The starting design was a nanobody of 121 residues that found no well-defined resting place on its target, a DUF59 domain-containing protein from Thermoprotei. The sequence shown for the target may represent a single domain of that protein.

Target sequence: MASLINEAIELYNRFRAPEAKAKLVKIERDKVYVLFEGTFCETCGINDWVEDFKYVLEDLNAKAELEGILEPADGSEHVRIGIFKIKS

Starting nanobody: QVQLQESGGGLVQAGGSLRLSCAASRSLENVLGENWYRQPPGMQRELVATINVNGGADYADSVKGRFTISRDRARNTVYLQMNSLKPEDTGVYYCNALEVDLSERKFTDYWGQGTQVTVSS

Residues were numbered sequentially along each chain, not by an antibody scheme. All structures and changes in binding came from computation, and none was measured. Each mutant carried two replacements in the nanobody and was compared with the baseline, the best design up to that point.

The first mutant, L102→H/F107→I, ranked lower than the starting design. Both replacements lay in CDR3, where a leucine became a more polar ring and an aromatic side chain became a branched aliphatic one. Neither design settled on the target, so no contact could explain the difference.

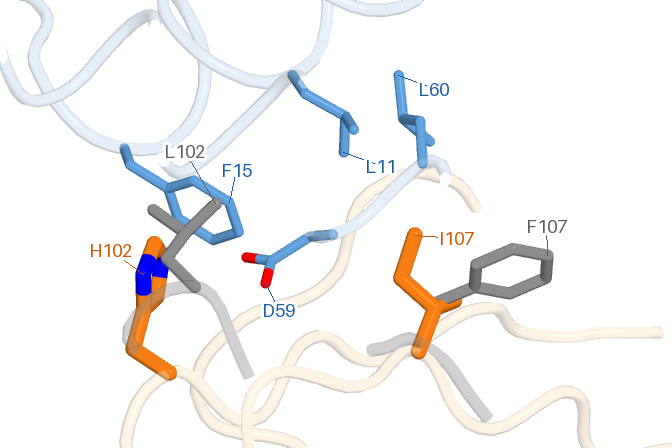
L102→H/F107→I near target L11, F15, D59 and L60, with the old binder laid onto the new pose, old side chains in gray, new ones in orange and target residues in blue. Throughout, dashed lines are the polar contacts of just the one model drawn; the text follows the consensus of the predictions, so the two can differ.

With L102→P/F107→V, predicted affinity was also lower. Proline restricts the backbone and valine offers less nonpolar surface than phenylalanine, but the placement was again too uncertain to tie either property to the result.

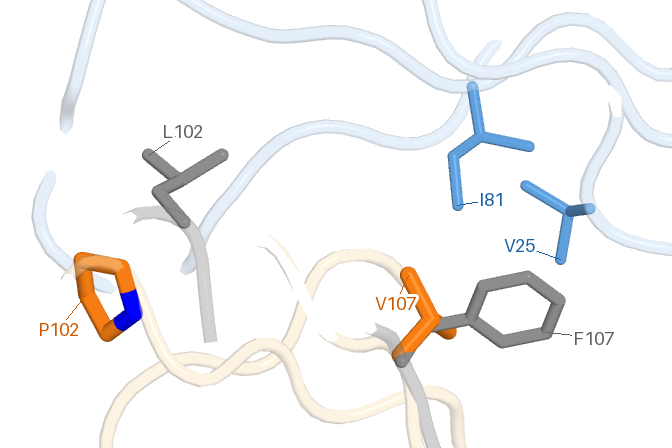
L102→P/F107→V near target V25 and I81, with the old binder laid onto the new pose.

L102→D/T108→S left the ranking about where it had been. Adding a charge and removing a methyl group in CDR3 produced no reliable binding mode, and the starting design remained the baseline.

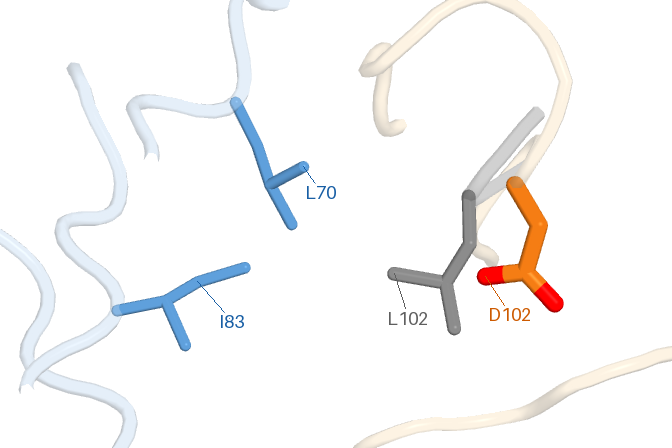
L102→D, shown with target L70 and I83.

Predicted affinity rose with G33→S/V53→D, and the nanobody now took up a definite position. In CDR2, the new D53 lay against target K26 and formed a salt bridge with it, while S33 in CDR1 grazed target V25. A carboxylate suits a lysine in a way that valine cannot, so the charge pair plausibly helped to locate the binder, although the serine may also have contributed. This mutant became the baseline.

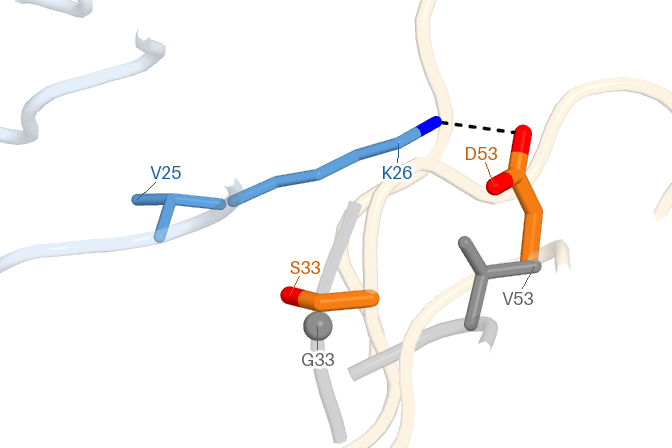
G33→S/V53→D, shown with target V25 and K26.

For D53→W/R105→S, predicted affinity fell sharply and the defined pose disappeared. D53 had supplied the salt bridge to target K26, and R105 in CDR3 had made a main-chain hydrogen bond with target E71. Serine can in principle make the same backbone bond, whereas tryptophan cannot replace a negative charge, which made position 53 the likelier cause.

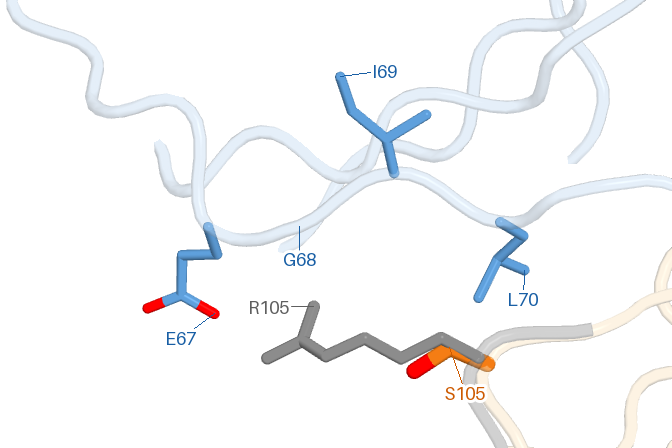
R105→S, shown with target E67, G68, I69 and L70.

The modelled interface improved greatly with N52→D/D109→Q. Position 52 in CDR2 rested against target K26 before and after, but now put a second acid beside that lysine. In CDR3, D109 had lacked a lasting contact, and Q109 lightly touched target L35 and V79, nonpolar residues that may tolerate an amide better than a charge. Either replacement could have driven the gain.

Elsewhere, binder S33 settled onto target V25, and binder D58 gained a hydrogen bond to target N6 and a contact with L24. Binder Y37 lost its hydrogen bond to target K23, and binder V100 left target L70. Both replacements were carried into the new baseline.

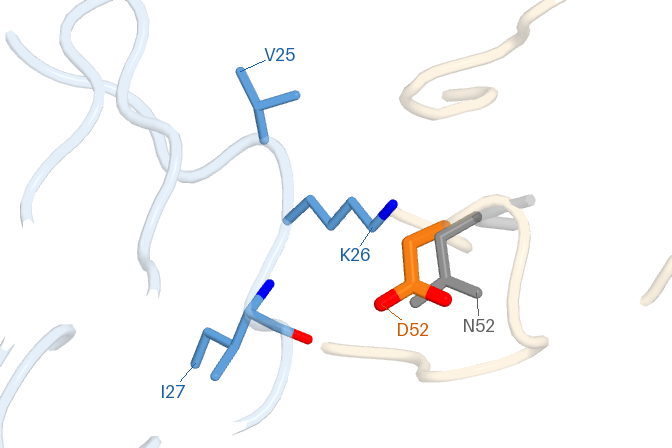
N52→D, shown with target V25, K26 and I27.

T50→E/T108→S ranked lower. T50 in CDR2 had only brushed target L24 and V25, and E50 formed a salt bridge with target K23, while position 108 kept its faint contact with target A73. However, binder S33, Y37 and D52 lost their close contacts with target V25, K23 and K26, respectively. The longer glutamate may have reached its partner at the expense of its neighbors' fit, a reminder that a new salt bridge need not improve an interface as a whole.

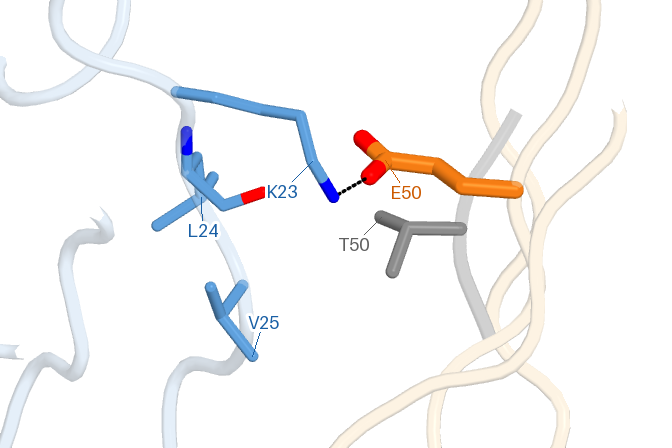
T50→E, shown with target K23, L24 and V25.

Predicted affinity was higher for L32→Y/G56→N. In CDR1, L32 had lain against target V25 and Y33, and the tyrosine kept both contacts while extending to K26. Its broad ring seemed well suited to covering these side chains, including the hydrocarbon stem of the lysine. In CDR2, N56 just reached target I27, where glycine had made no lasting contact.

Target K23 also gained a hydrogen bond and close contact from binder N35, along with a contact from framework L47, although binder D58 drew away from target L24. The pair was kept as the baseline, with the share due to each replacement unresolved.

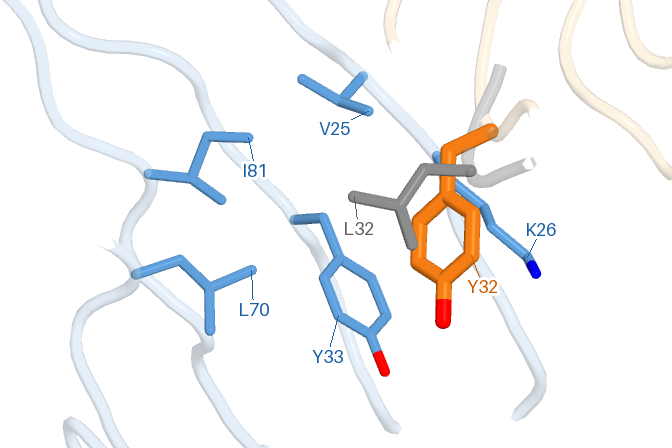
L32→Y, shown with target V25, K26, Y33, L70 and I81.

L98→M/F107→Y ranked far lower, and the nanobody could no longer be placed with confidence. In CDR3, L98 had sat against target V25 and I81. F107 had nestled among target L35, L70, E71, P72, V79, R80 and I81, with its backbone hydrogen-bonded to those of E71 and A73. Such a largely nonpolar site might have had no room or partner for a tyrosine hydroxyl, and methionine might have fitted less snugly than leucine. Conservative as both replacements looked, together they were poorly tolerated.

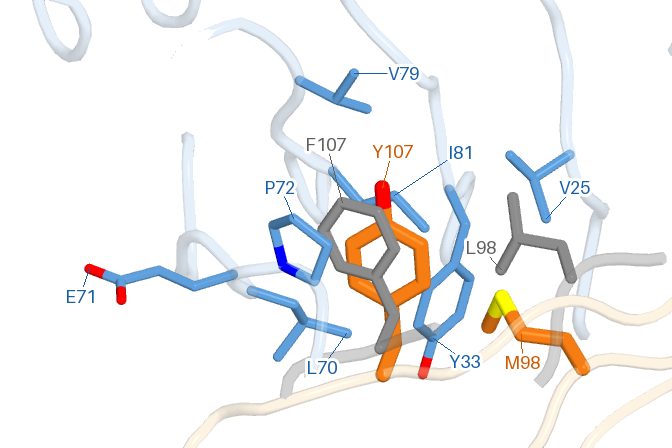
L98→M/F107→Y, shown with target V25, Y33, L70, E71, P72, V79 and I81.

Predicted affinity hardly moved with R105→M/K106→R. M105 retained the contact with target L70 and the backbone hydrogen bond to E71, and added a contact with G68. K106 had rested on target E71, whereas R106 only skimmed the stretch from L70 to A73. Binder Y32, L98 and L102 lost their hold on target V25, I81 and L70, respectively. The result suggested that position 105 did not need its charge, and the baseline stayed unchanged.

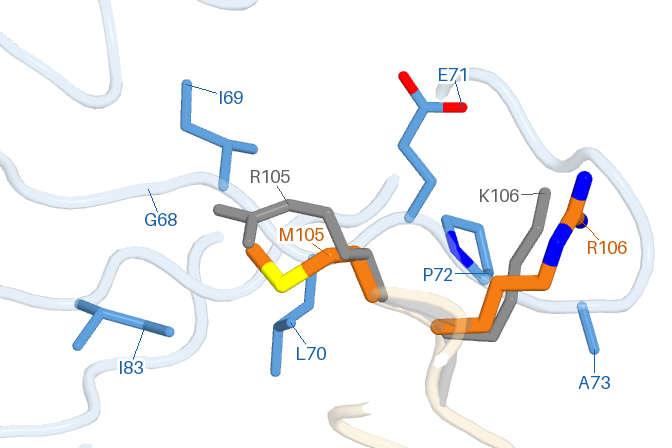
R105→M/K106→R, shown with target G68, I69, L70, E71, P72, A73 and I83.

The modelled interface deteriorated severely with D53→V/L102→Y, leaving no dependable pose. Restoring the original valine removed the salt bridge to target K26, while tyrosine replaced a leucine that had leaned on target L70. The outcome agreed with an important role for D53, but the larger residue at 102 could have been responsible too.

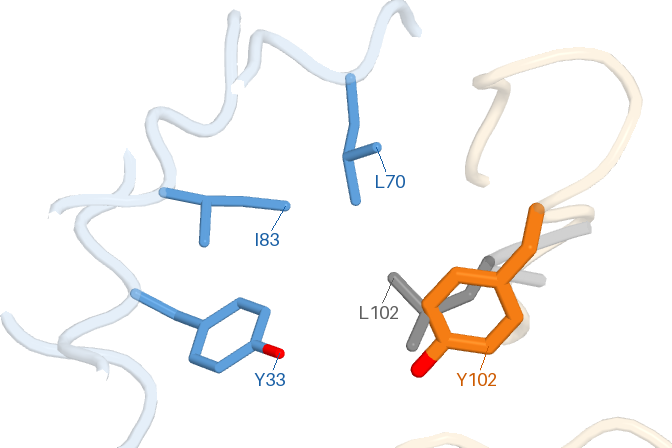
L102→Y, shown with target Y33, L70 and I83.

N54→I/L98→F brought a large fall in predicted affinity. N54 in CDR2 had lightly touched target K26 and I27, and isoleucine made no persistent contact. F98 stayed on target V25 but met L35 in place of I81, and binder Y32 lost its contact with V25. The rigid ring may have disturbed a space that leucine filled well, though the effect of I54 could not be separated.

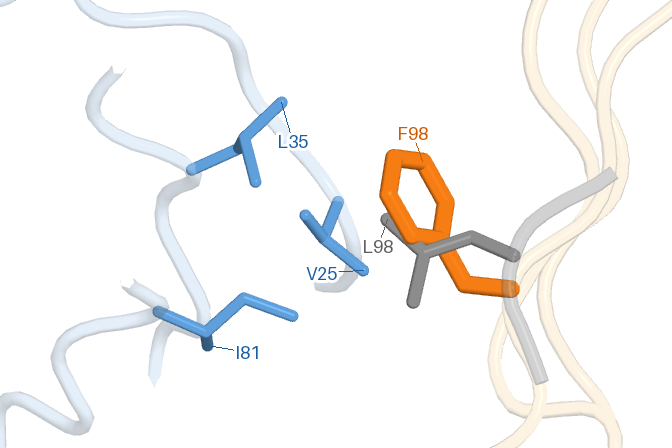
L98→F, shown with target V25, L35 and I81.

D58→N/R105→K ranked about level with the baseline and was not kept. The hydrogen bond from CDR2 position 58 to target N6 faded to a slight touch, while K105 preserved both the contact with target L70 and the backbone bond to E71. Neither the bond to N6 nor arginine specifically appeared essential.

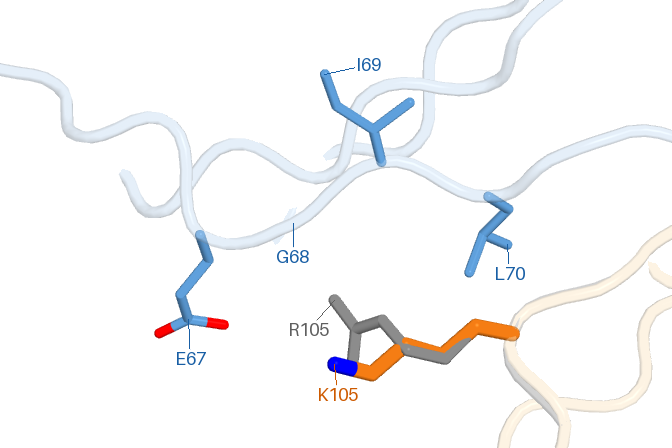
R105→K, shown with target E67, G68, I69 and L70.

Predicted affinity was much lower for L102→F/R105→Y. F102 lay against target Y33 instead of L70, while Y105 kept the arginine's contacts with target L70 and E71. In the other loops, binder S33 and N35 lost close contact with target V25 and K23, and binder D58 lost its hydrogen bond to N6. Accommodating the added rings in CDR3 may have shifted the whole nanobody.

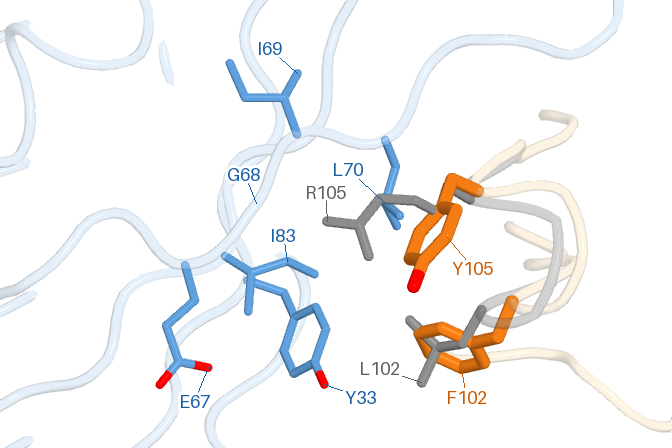
L102→F/R105→Y, shown with target Y33, E67, G68, I69, L70 and I83.

With N35→W/D53→F, the design ranked lower. In CDR1, W35 lay against target K23 and L35 but lacked the asparagine's hydrogen bond to K23, which instead bonded to binder Y37. F53 remained against target K26 and gained a backbone hydrogen bond with V25, but could form no salt bridge. Binder D52 moved from target K26 to L24 and V25, and the bond from binder D58 to target N6 was lost. The pose thus survived without an acid at 53, but the added nonpolar surface apparently did not repay the lost polar pairings.

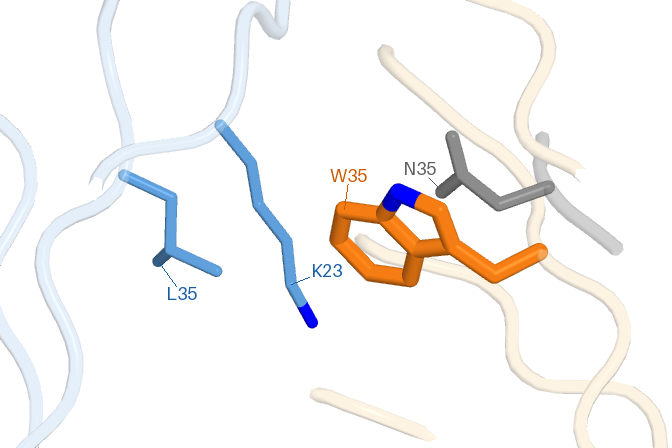
N35→W, shown with target K23 and L35.

S33→N/D52→E made little difference to predicted affinity. Both new side chains kept the old contacts and added hydrogen bonds to the target backbone, N33 at V25 and E52 at I27. Meanwhile, binder N35 and F107 lost close contact with target K23 and L35, and binder D58 lost its bond to N6. Gains and losses may have cancelled, and the baseline was retained.

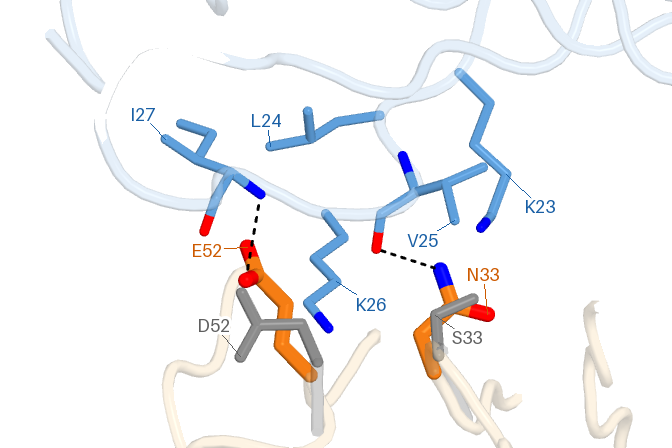
S33→N/D52→E, shown with target K23, L24, V25, K26 and I27.

Predicted affinity fell steeply with S33→R/L98→P. R33 extended the serine's contact with target V25 to L24, but P98 made no stable contact where leucine had met target V25 and I81. Binder Y32 came away from target Y33, and binder N35 lost its hold on target K23, which bonded to binder Y37 instead. Removing the leucine's hydrophobic contact was a plausible cause, as were distorting CDR3 with proline and bringing a positive charge near the target's lysines.

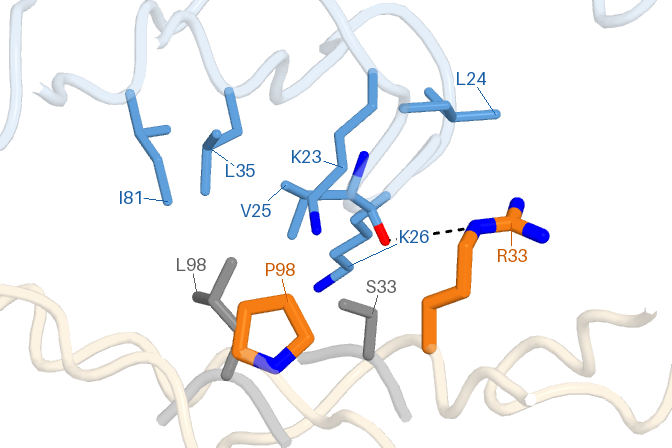
S33→R/L98→P, shown with target K23, L24, V25, K26, L35 and I81.

The best design overall was therefore the baseline carrying L32→Y/G33→S/N52→D/V53→D/G56→N/D109→Q. It ranked far higher than the starting nanobody and had a confidently modelled interface.

Final nanobody: QVQLQESGGGLVQAGGSLRLSCAASRSLENVYSENWYRQPPGMQRELVATIDDNGNADYADSVKGRFTISRDRARNTVYLQMNSLKPEDTGVYYCNALEVDLSERKFTQYWGQGTQVTVSS

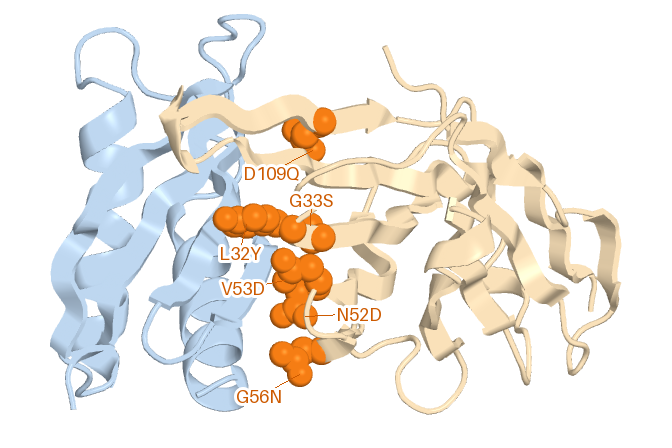
The whole final complex, with the target in pale blue, the binder in pale orange and side chains that differ from the start as orange spheres.

Taken together, the predictions favored a binder that covered the target's strands with polar partners for the lysines and closely fitted hydrophobic residues nearby. Around target K26, they favored aspartate at binder position 53 and an acid at 52, with tyrosine at 32 spanning target V25, K26 and Y33. A small polar residue, serine or asparagine, suited position 33 against V25. At target K23, they favored a hydrogen bond from binder N35, supported by framework Y37 and L47.

In CDR3, the preferred residues were leucine at 98 against target V25 and I81, leucine at 102 against L70, and phenylalanine at 107 in the site lined by L35, L70, P72, V79 and I81. The backbone bonds from binder 105 and 107 to target E71 and A73 accompanied this fit, with arginine, lysine or methionine all acceptable at 105 and a neutral glutamine favored at 109. Binder D61 remained close to the like-charged target E10, a possible repulsion that was never tested.

Because replacements came in pairs, these preferences remained inferences. The predictions argued against giving up the acid at 53, replacing L98 or F107, putting aromatic rings at 102, and adding a salt bridge or extra bulk at the cost of contacts already in place.